The target is a bacterial metallo-beta-lactamase domain-containing protein: MKVEHHCVGQVATNCYFMINEETKEALVIDPGDSAQMLAEKLNQKGWKPQAVLLTHGHFDHAMAAKELAEMFGIEIYAHEREKDTLEDPRKNVSIMVGNKDNYRADVYVKDGEVLELAGMEVKVLHTPGHTEGGCCYYLEKEKILFSGDTLFCQSVGRTDFPGGSMSKIVRSIKEKLMALPDEVKVYPGHMGMTTIGSERVRNPYL

The starting design is an 80-residue minibinder: SLAGFMEDQRRQEAKAKELKAAGRYEEAYKLAKERAKKNPILQKLFDNFKKVYPELPLEEKAFFSALMVFAFGVRIYLQQ

Predicted structure:
């Protein structure tokens, strides 16, 4: 199993490929920009994308999802509570950068659901606070968490966008993420990776 | 320094929040415009926002102008 990182877009969003090295199957997390470049990288490596997973519906995480999914004939996943954020240019904040975008997912998932994708088990953790339907994708066997804009290295997601709540984001992290093992690697939507153990002791918001 | 940057950003965000609450959308827009001059990436984002700004209702003008100030701080920080 391998994680590949691509920093995309004008606001430096982390797009991740979660790769099953045995099958060459891949999951694409938060393809926020550069669908053509991401597709070329996947094809060059012989990686076979099976799904797009969105941690939340802001433009910088979702903007390239439709084009990329169409190129590979795959579905886009998001938490059921994120539908309104995806579809509303004000909530997905695309209007802030001069766009009036409507995004969507093909499959809306629930808190605690375990997805069987690319030969991997992916657990959905609903973590509201940055957006109403923000979620994290947890791979227990691989000890990997894709945290989107919920948990960062020594920080948390901003809560002053539409649908944001500081009390909810702190509760989400404490109840859903701090219950995970210390060794779980956290791959956030922005900035560098961290671990659950490090954030439990050092994150100033917790 | 990073500490100096964060303190200035906190001050500008507080100003933007105050202008938003008061409905002073022109001042909020001007603040966002001046902040954008500090970074070419942020200037490009502001130039795109400028294209939709005239069409926004007055309350949304104030709201999204203030949000541009907050977003500029976050993007600068995240690029370090």
């Amino acid at each position: 199993m391998k994680v590949e990182h691509h920093c995309v877009g004008q606001v430096a969003t982390n797009c991740y490929f979660m790769i099953n090295e045995e099958t060459k199957e891949a999951l694409v997390i938060d393809p926020g920009d550069s669908a053509q470049m991401l597709a070329e990288k996947l094809n060059q490596k012989g990686w076979k994308p099976q799904a797009v997973l969105l941690t939340h519906g802001h433009f910088d995480h979702a903007m390239a999802a439709k084009e990329l999914a169409e190129m590979f004939g795959i579905e886009i996943y998001a938490h059921e509570r994120e539908k309104d954020t995806l579809e509303d240019p004000r909530k997905n904040v695309s209007i802030m950068v001069g766009n009036k975008d409507n995004y969507r997912a093909d499959v809306y998932v629930k808190d605690g659901e375990v997805l069987e994708l690319a030969g991997m088990e992916v657990k959905v953790l609903h973590t509201p606070g940055h957006t109403e339907g923000g979620c994290c994708y947890y791979l227990e066997k691989e000890k990997i968490l894709f945290s989107g804009d919920t948990l960062f290295c020594q920080s948390v997601g901003r809560t002053d966008f539409p649908g944001g709540s500081m009390s909810k984001i702190v509760r989400s992290i404490k109840e859903k993420l701090m219950a995970l093992p210390d060794e779980v690697k956290v791959y956030p939507g922005h900035m560098g990776m961290t671990t659950i153990g490090s954030e439990r002791v050092r994150n100033p918001y917790l | 320094s990073l500490a100096g940057f964060m303190e200035d950003q906190r001050r500008q965000e507080a100003k933007a929040k105050e202008l938003k609450a008061a409905g002073r959308y022109e001042e909020a827009y001007k603040l966002a415009k001046e902040r954008a001059k500090k970074n070419p990436i942020l200037q490009k984002l502001f130039d795109n926002f400028k294209k939709v700004y005239p069409e926004l209702p007055l309350e949304e003008k104030a709201f999204f102008s203030a949000l541009m100030v907050f977003a500029f701080g976050v993007r600068i920080y995240l690029q370090q």

The site includes a hydrophobic stretch of the target (Ile95, Met96, Val97), loops bearing Val11, Phe161 and Pro162, and the charged residues Asp60, Arg90, Arg158 and Asp160. All structures and outcomes here are computed, not measured. Each round alters the template, the best design so far.

## Round 1: L45F

Binder Leu45, in helix 3, rests against target Gln10 and Val11. Does L45F favour binding or disfavour it?

Prediction: Neither, it seems. The larger ring also reaches target Val97, but brings no clear benefit, so the template stays.

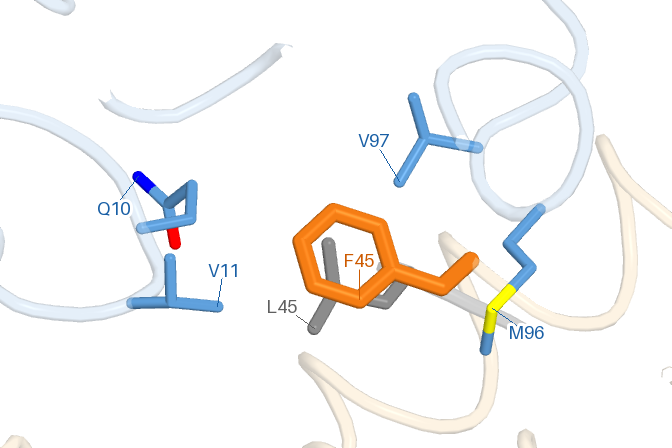
L45F beside target Gln10, Val11 and Val97, with the old side chain gray, the new one orange and target residues blue. Throughout, dashed lines are the polar contacts of just the one model drawn; the discussion ignores those that don't recur across predictions.

## Round 2: R75V

Binder Arg75, in helix 4, forms a salt bridge with target Asp60 and touches His190. Does R75V make this a weaker binder?

Prediction: No, binding is about the same. Valine only grazes target Val11, which suggests the salt bridge is dispensable. The template keeps arginine.

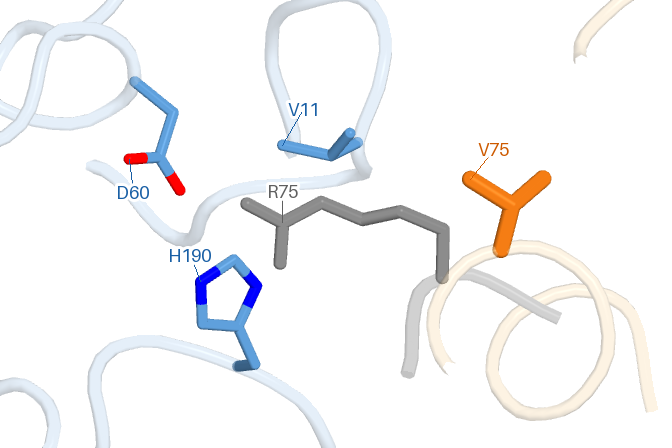
R75V with target Val11, Asp60 and His190.

## Round 3: V52F

Binder Val52, in helix 3, lies against target Gly98. True or false: V52F would cost some binding.

Prediction: True, binding weakens. The variant has no reliable placement, perhaps because a ring cannot fit so near the target's backbone.

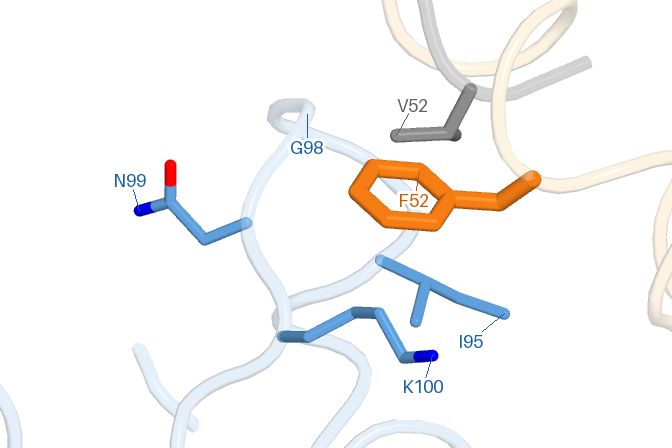
V52F with target Ile95, Gly98, Asn99 and Lys100.

## Round 4: E13L

Binder Glu13, in helix 1, pairs with target Arg158 but also sits near the like-charged Asp160. Is binding lower or higher after E13L?

Prediction: Lower. The complex becomes uncertain. The attraction to Arg158 probably outweighs any repulsion from Asp160.

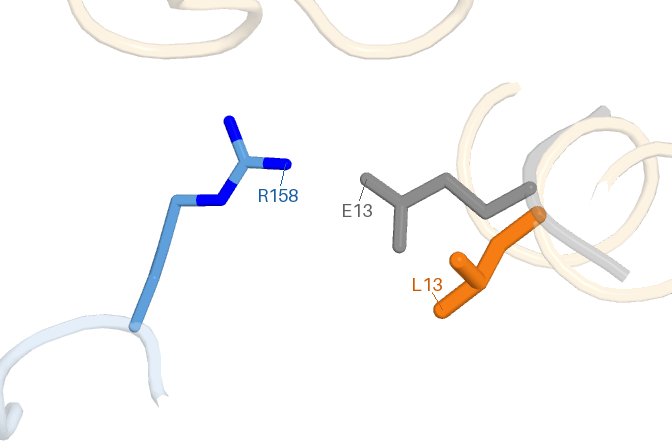
E13L with target Arg158.

## Round 5: Y77Q

Binder Tyr77, in helix 4, makes no consistent contact with the target. How would Y77Q change the interaction?

Prediction: It would weaken it. No dependable pose emerges, and the contacts do not explain why.

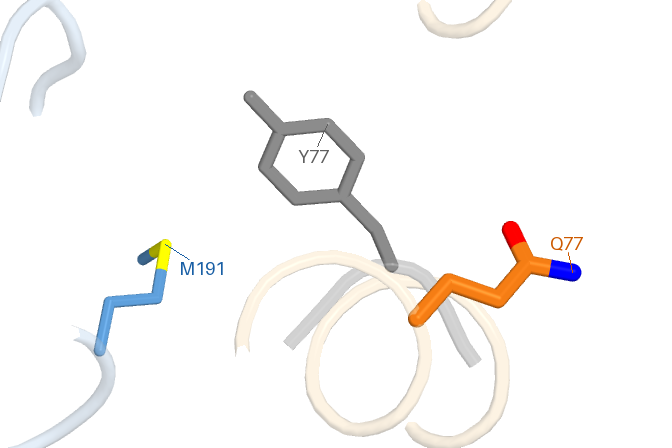
Y77Q with target Met191.

## Round 6: N48D and L56V

Binder Asn48, in helix 3, touches target Val97, while the binder's loop residue Leu56 touches target Ile95. Do N48D and L56V together favour binding or disfavour it?

Prediction: They favour it, and both enter the template. Asp48 only brushes target Val97 and Gly98, and Val56 has no steady partner. Elsewhere, binder Val52, Leu67 and Ala71 gain contacts with target Lys100, Asp160 and Arg158 respectively, while others disappear, including binder Glu55's salt bridge to Lys100. The binder may settle differently, but neither substitution can be credited alone.

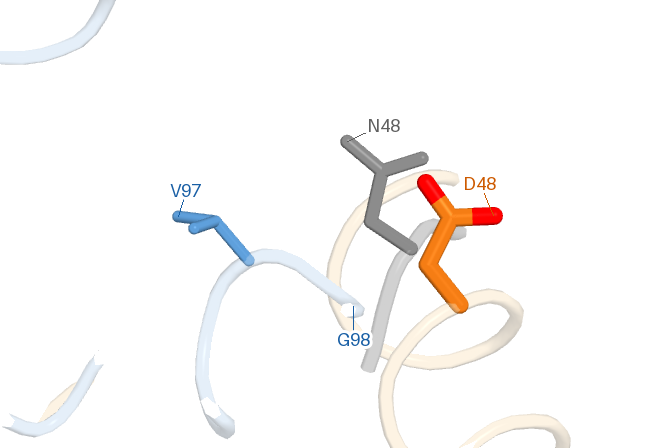
N48D with target Val97 and Gly98.

## Round 7: F63Y and F70E

In binder helix 4, Phe63 leans on target Phe161 and Pro162, and Phe70 skims target Arg158. Do F63Y and F70E make this a weaker binder?

Prediction: Yes, far weaker. The pose is unresolved. A new negative charge near target Asp160 could be responsible, though this pair alone cannot show that.

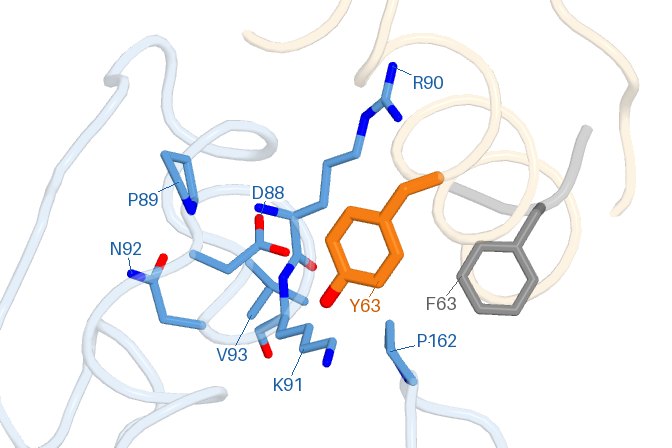
F63Y laid onto the template's pose, with target Pro89, Arg90 and Pro162.

## Round 8: F63Y

Now binder Phe63, beside target Phe161 and Pro162, changes alone. True or false: F63Y would cost some binding.

Prediction: False; the design gains binding and becomes the template. Tyr63 stays against Pro162 and hydrogen-bonds to the backbone of target Asp160, so its hydroxyl likely adds a polar anchor to the ring's packing. This points to F70E as the liability in round 7.

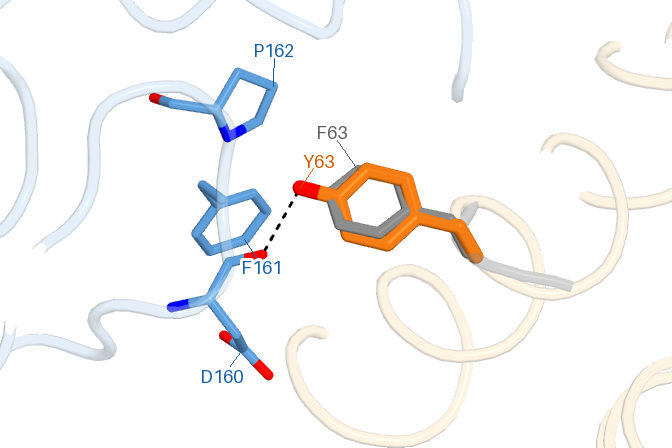
F63Y with target Asp160, Phe161 and Pro162.

## Round 9: M68A

Binder Met68, in helix 4, nestles against target Met96. Is binding lower or higher after M68A?

Prediction: Much lower. The binder has no convincing placement, and alanine is probably too short to preserve this hydrophobic contact.

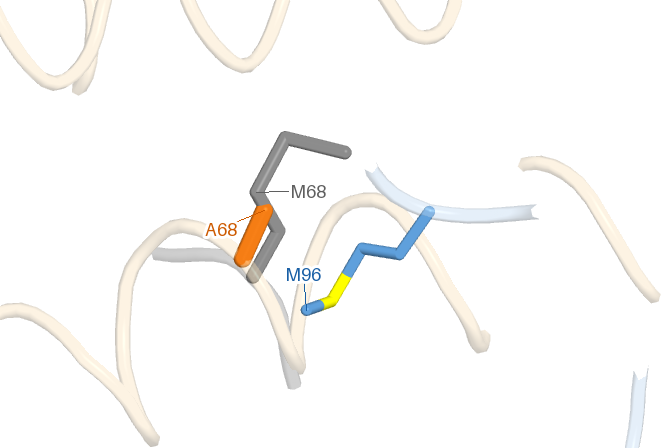
M68A with target Met96.

## Round 10: E13L and V52G

Binder Glu13 pairs with target Arg158, and binder Val52 covers target Gly98. How would E13L with V52G change the interaction?

Prediction: It would weaken it greatly, leaving the pose in doubt. E13L is already unfavourable alone, and glycine may add to the cost by removing packing and loosening the helix.

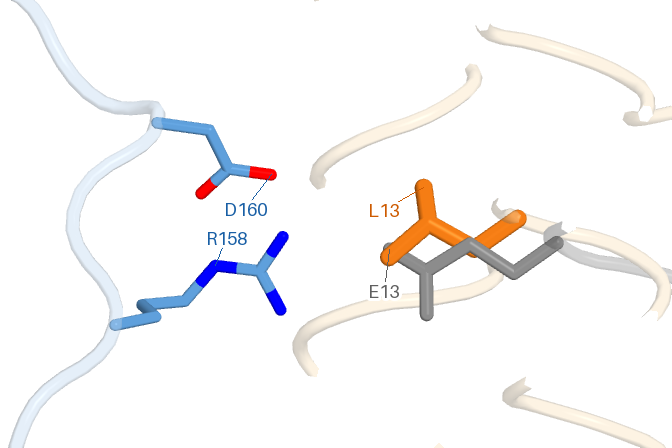
E13L with target Arg158 and Asp160.

## Round 11: L45F

In the current template, binder Leu45 touches target Val97. Does L45F favour binding or disfavour it here?

Prediction: It strongly favours it, and joins the template. Phe45 spans target Gln10, Val11 and Val97. Binder Ile41 and Ile76 also reach Gln10 and Val11 respectively, while binder Leu78 leaves target Met191. The ring may knit these patches together. Since the same substitution is neutral in round 1, its value appears to depend on the changes adopted since.

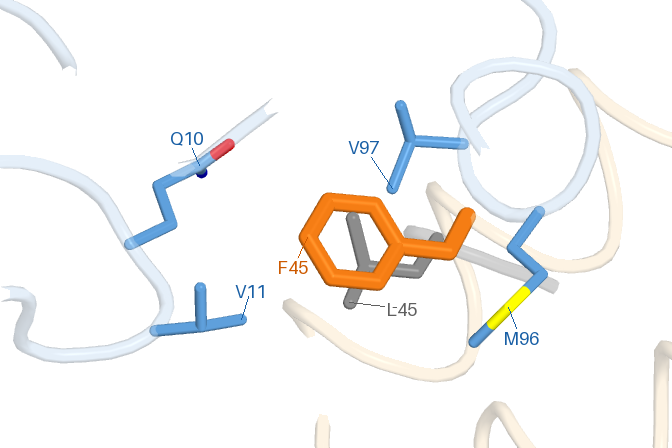
L45F with target Gln10, Val11, Met96 and Val97.

## Round 12: E60I and M68V

In binder helix 4, Glu60 forms a salt bridge with target Arg90, and Met68 meets target Met96. Do E60I and M68V make this a weaker binder?

Prediction: Yes, much weaker, with no trustworthy pose. Losing the charge pair and shortening the hydrophobic side chain could each contribute.

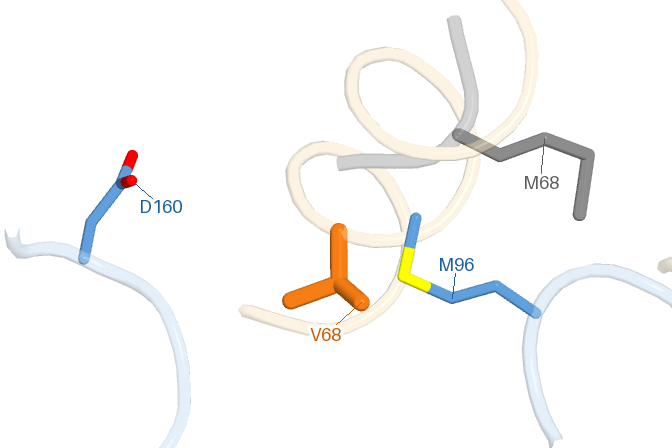
M68V laid onto the template's pose, with target Met96 and Asp160.

## Round 13: V52A and Y53R

Binder Val52 touches target Gly98 and Lys100. In the adjoining binder loop, Tyr53 lies along target Ile95 and Gly98 through Lys100, hydrogen-bonding to the Asn99 backbone. True or false: V52A with Y53R would cost some binding.

Prediction: True, a great deal is lost, and the placement is uncertain. Alanine offers less surface, and arginine brings a positive charge near Lys100 in place of a ring. Either change may matter.

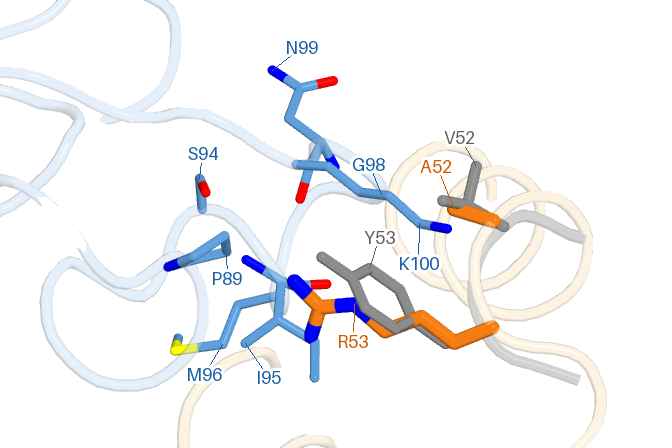
V52A and Y53R laid onto the template's pose, with target Ile95, Gly98, Asn99 and Lys100.

## Round 14: E13R and V52F

Binder Glu13 still pairs with target Arg158, and binder Val52 meets target Gly98 and Lys100. Is binding lower or higher after E13R with V52F?

Prediction: Far lower, without a reliable pose. The reversed charge likely repels Arg158, and the ring may crowd the target loop, but their shares cannot be separated.

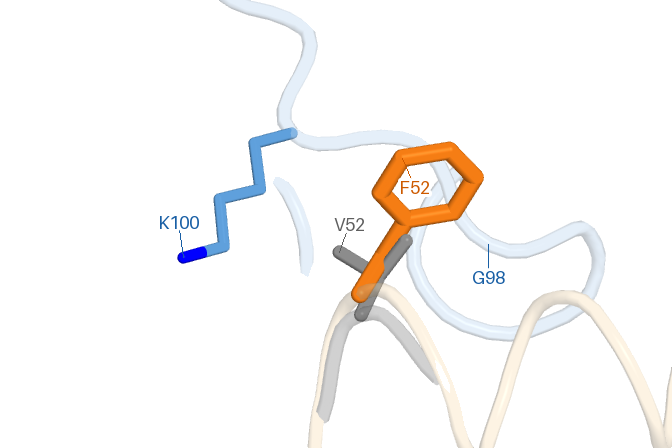
V52F laid onto the template's pose, with target Gly98 and Lys100.

## Round 15: R75H

Binder Arg75 now touches target Val11, hydrogen-bonds to His190 and pairs with Asp60. How would R75H change the interaction?

Prediction: It likely wouldn't change it. His75 rests against Val11 and His190 without either polar link, and binder Leu78 regains target Met191. As in round 2, the salt bridge seems optional. The template stays.

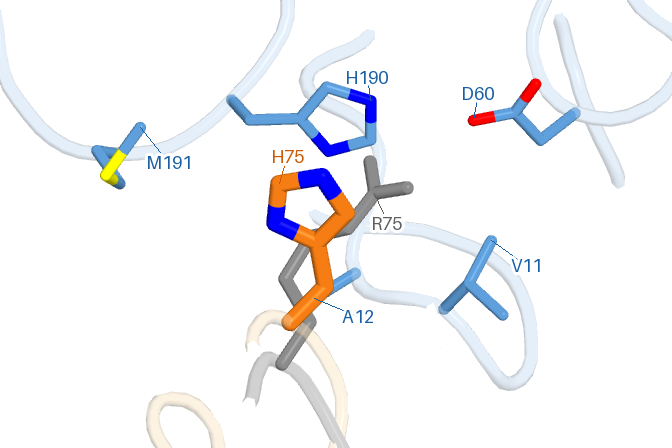
R75H with target Val11, Asp60, His190 and Met191.

## Round 16: E60Q

Binder Glu60 lies against target Arg90 in a salt bridge. Does E60Q favour binding or disfavour it?

Prediction: It strongly disfavours it, and no clear pose remains. Glutamine is similar in size but neutral, so the charge is probably what counts.

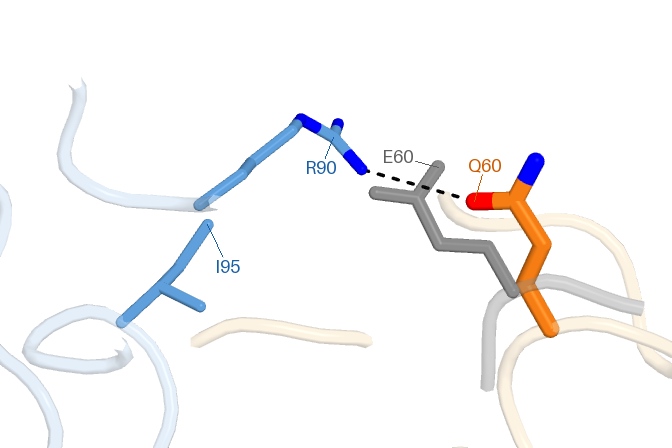
E60Q with target Arg90 and Ile95.

## Round 17: F64E

Binder Phe64, in helix 4, sits among target Arg90, Ile95, Met96 and Pro162. Does F64E make this a weaker binder?

Prediction: Yes, far weaker, with an uncertain complex. Even with Arg90 nearby, a carboxylate is likely a poor replacement for a ring in these mostly nonpolar surroundings.

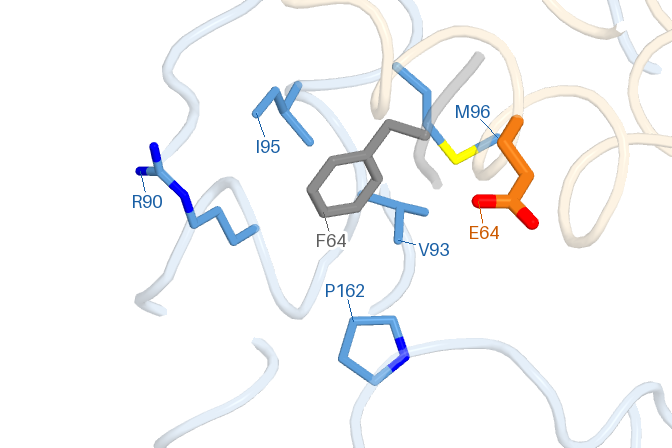
F64E laid onto the template's pose, with target Arg90, Ile95, Met96 and Pro162.

## What the predictions favour

The best design carries L45F, N48D, L56V and F63Y, and is predicted to bind far better than the start, through a confidently modelled interface: SLAGFMEDQRRQEAKAKELKAAGRYEEAYKLAKERAKKNPILQKFFDDFKKVYPEVPLEEKAYFSALMVFAFGVRIYLQQ

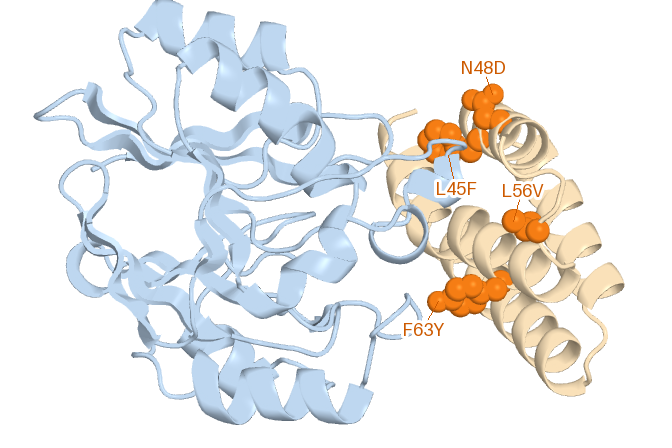
The final complex, with the target pale blue, the binder pale orange and side chains that differ from the start as orange spheres.

The predictions favour substantial hydrophobic side chains around the target's Ile95 to Val97 stretch: binder Phe64, Met68 and, once the other substitutions are present, Phe45. They also favour acidic residues at binder positions 13 and 60, facing target Arg158 and Arg90, and a tyrosine at 63 to reach the target's Asp160 backbone. A compact valine suits binder position 52. Binder Tyr53 looks worth keeping, as do Asp48 and Val56, though these are tested only in pairs. Binder position 75 is more forgiving, accepting valine or histidine.

The binder changes to avoid, by these predictions, are removing the charge at 13 or 60, adding bulk at 52, shortening Met68, placing glutamate at 64 or probably 70, and replacing Tyr77 with glutamine.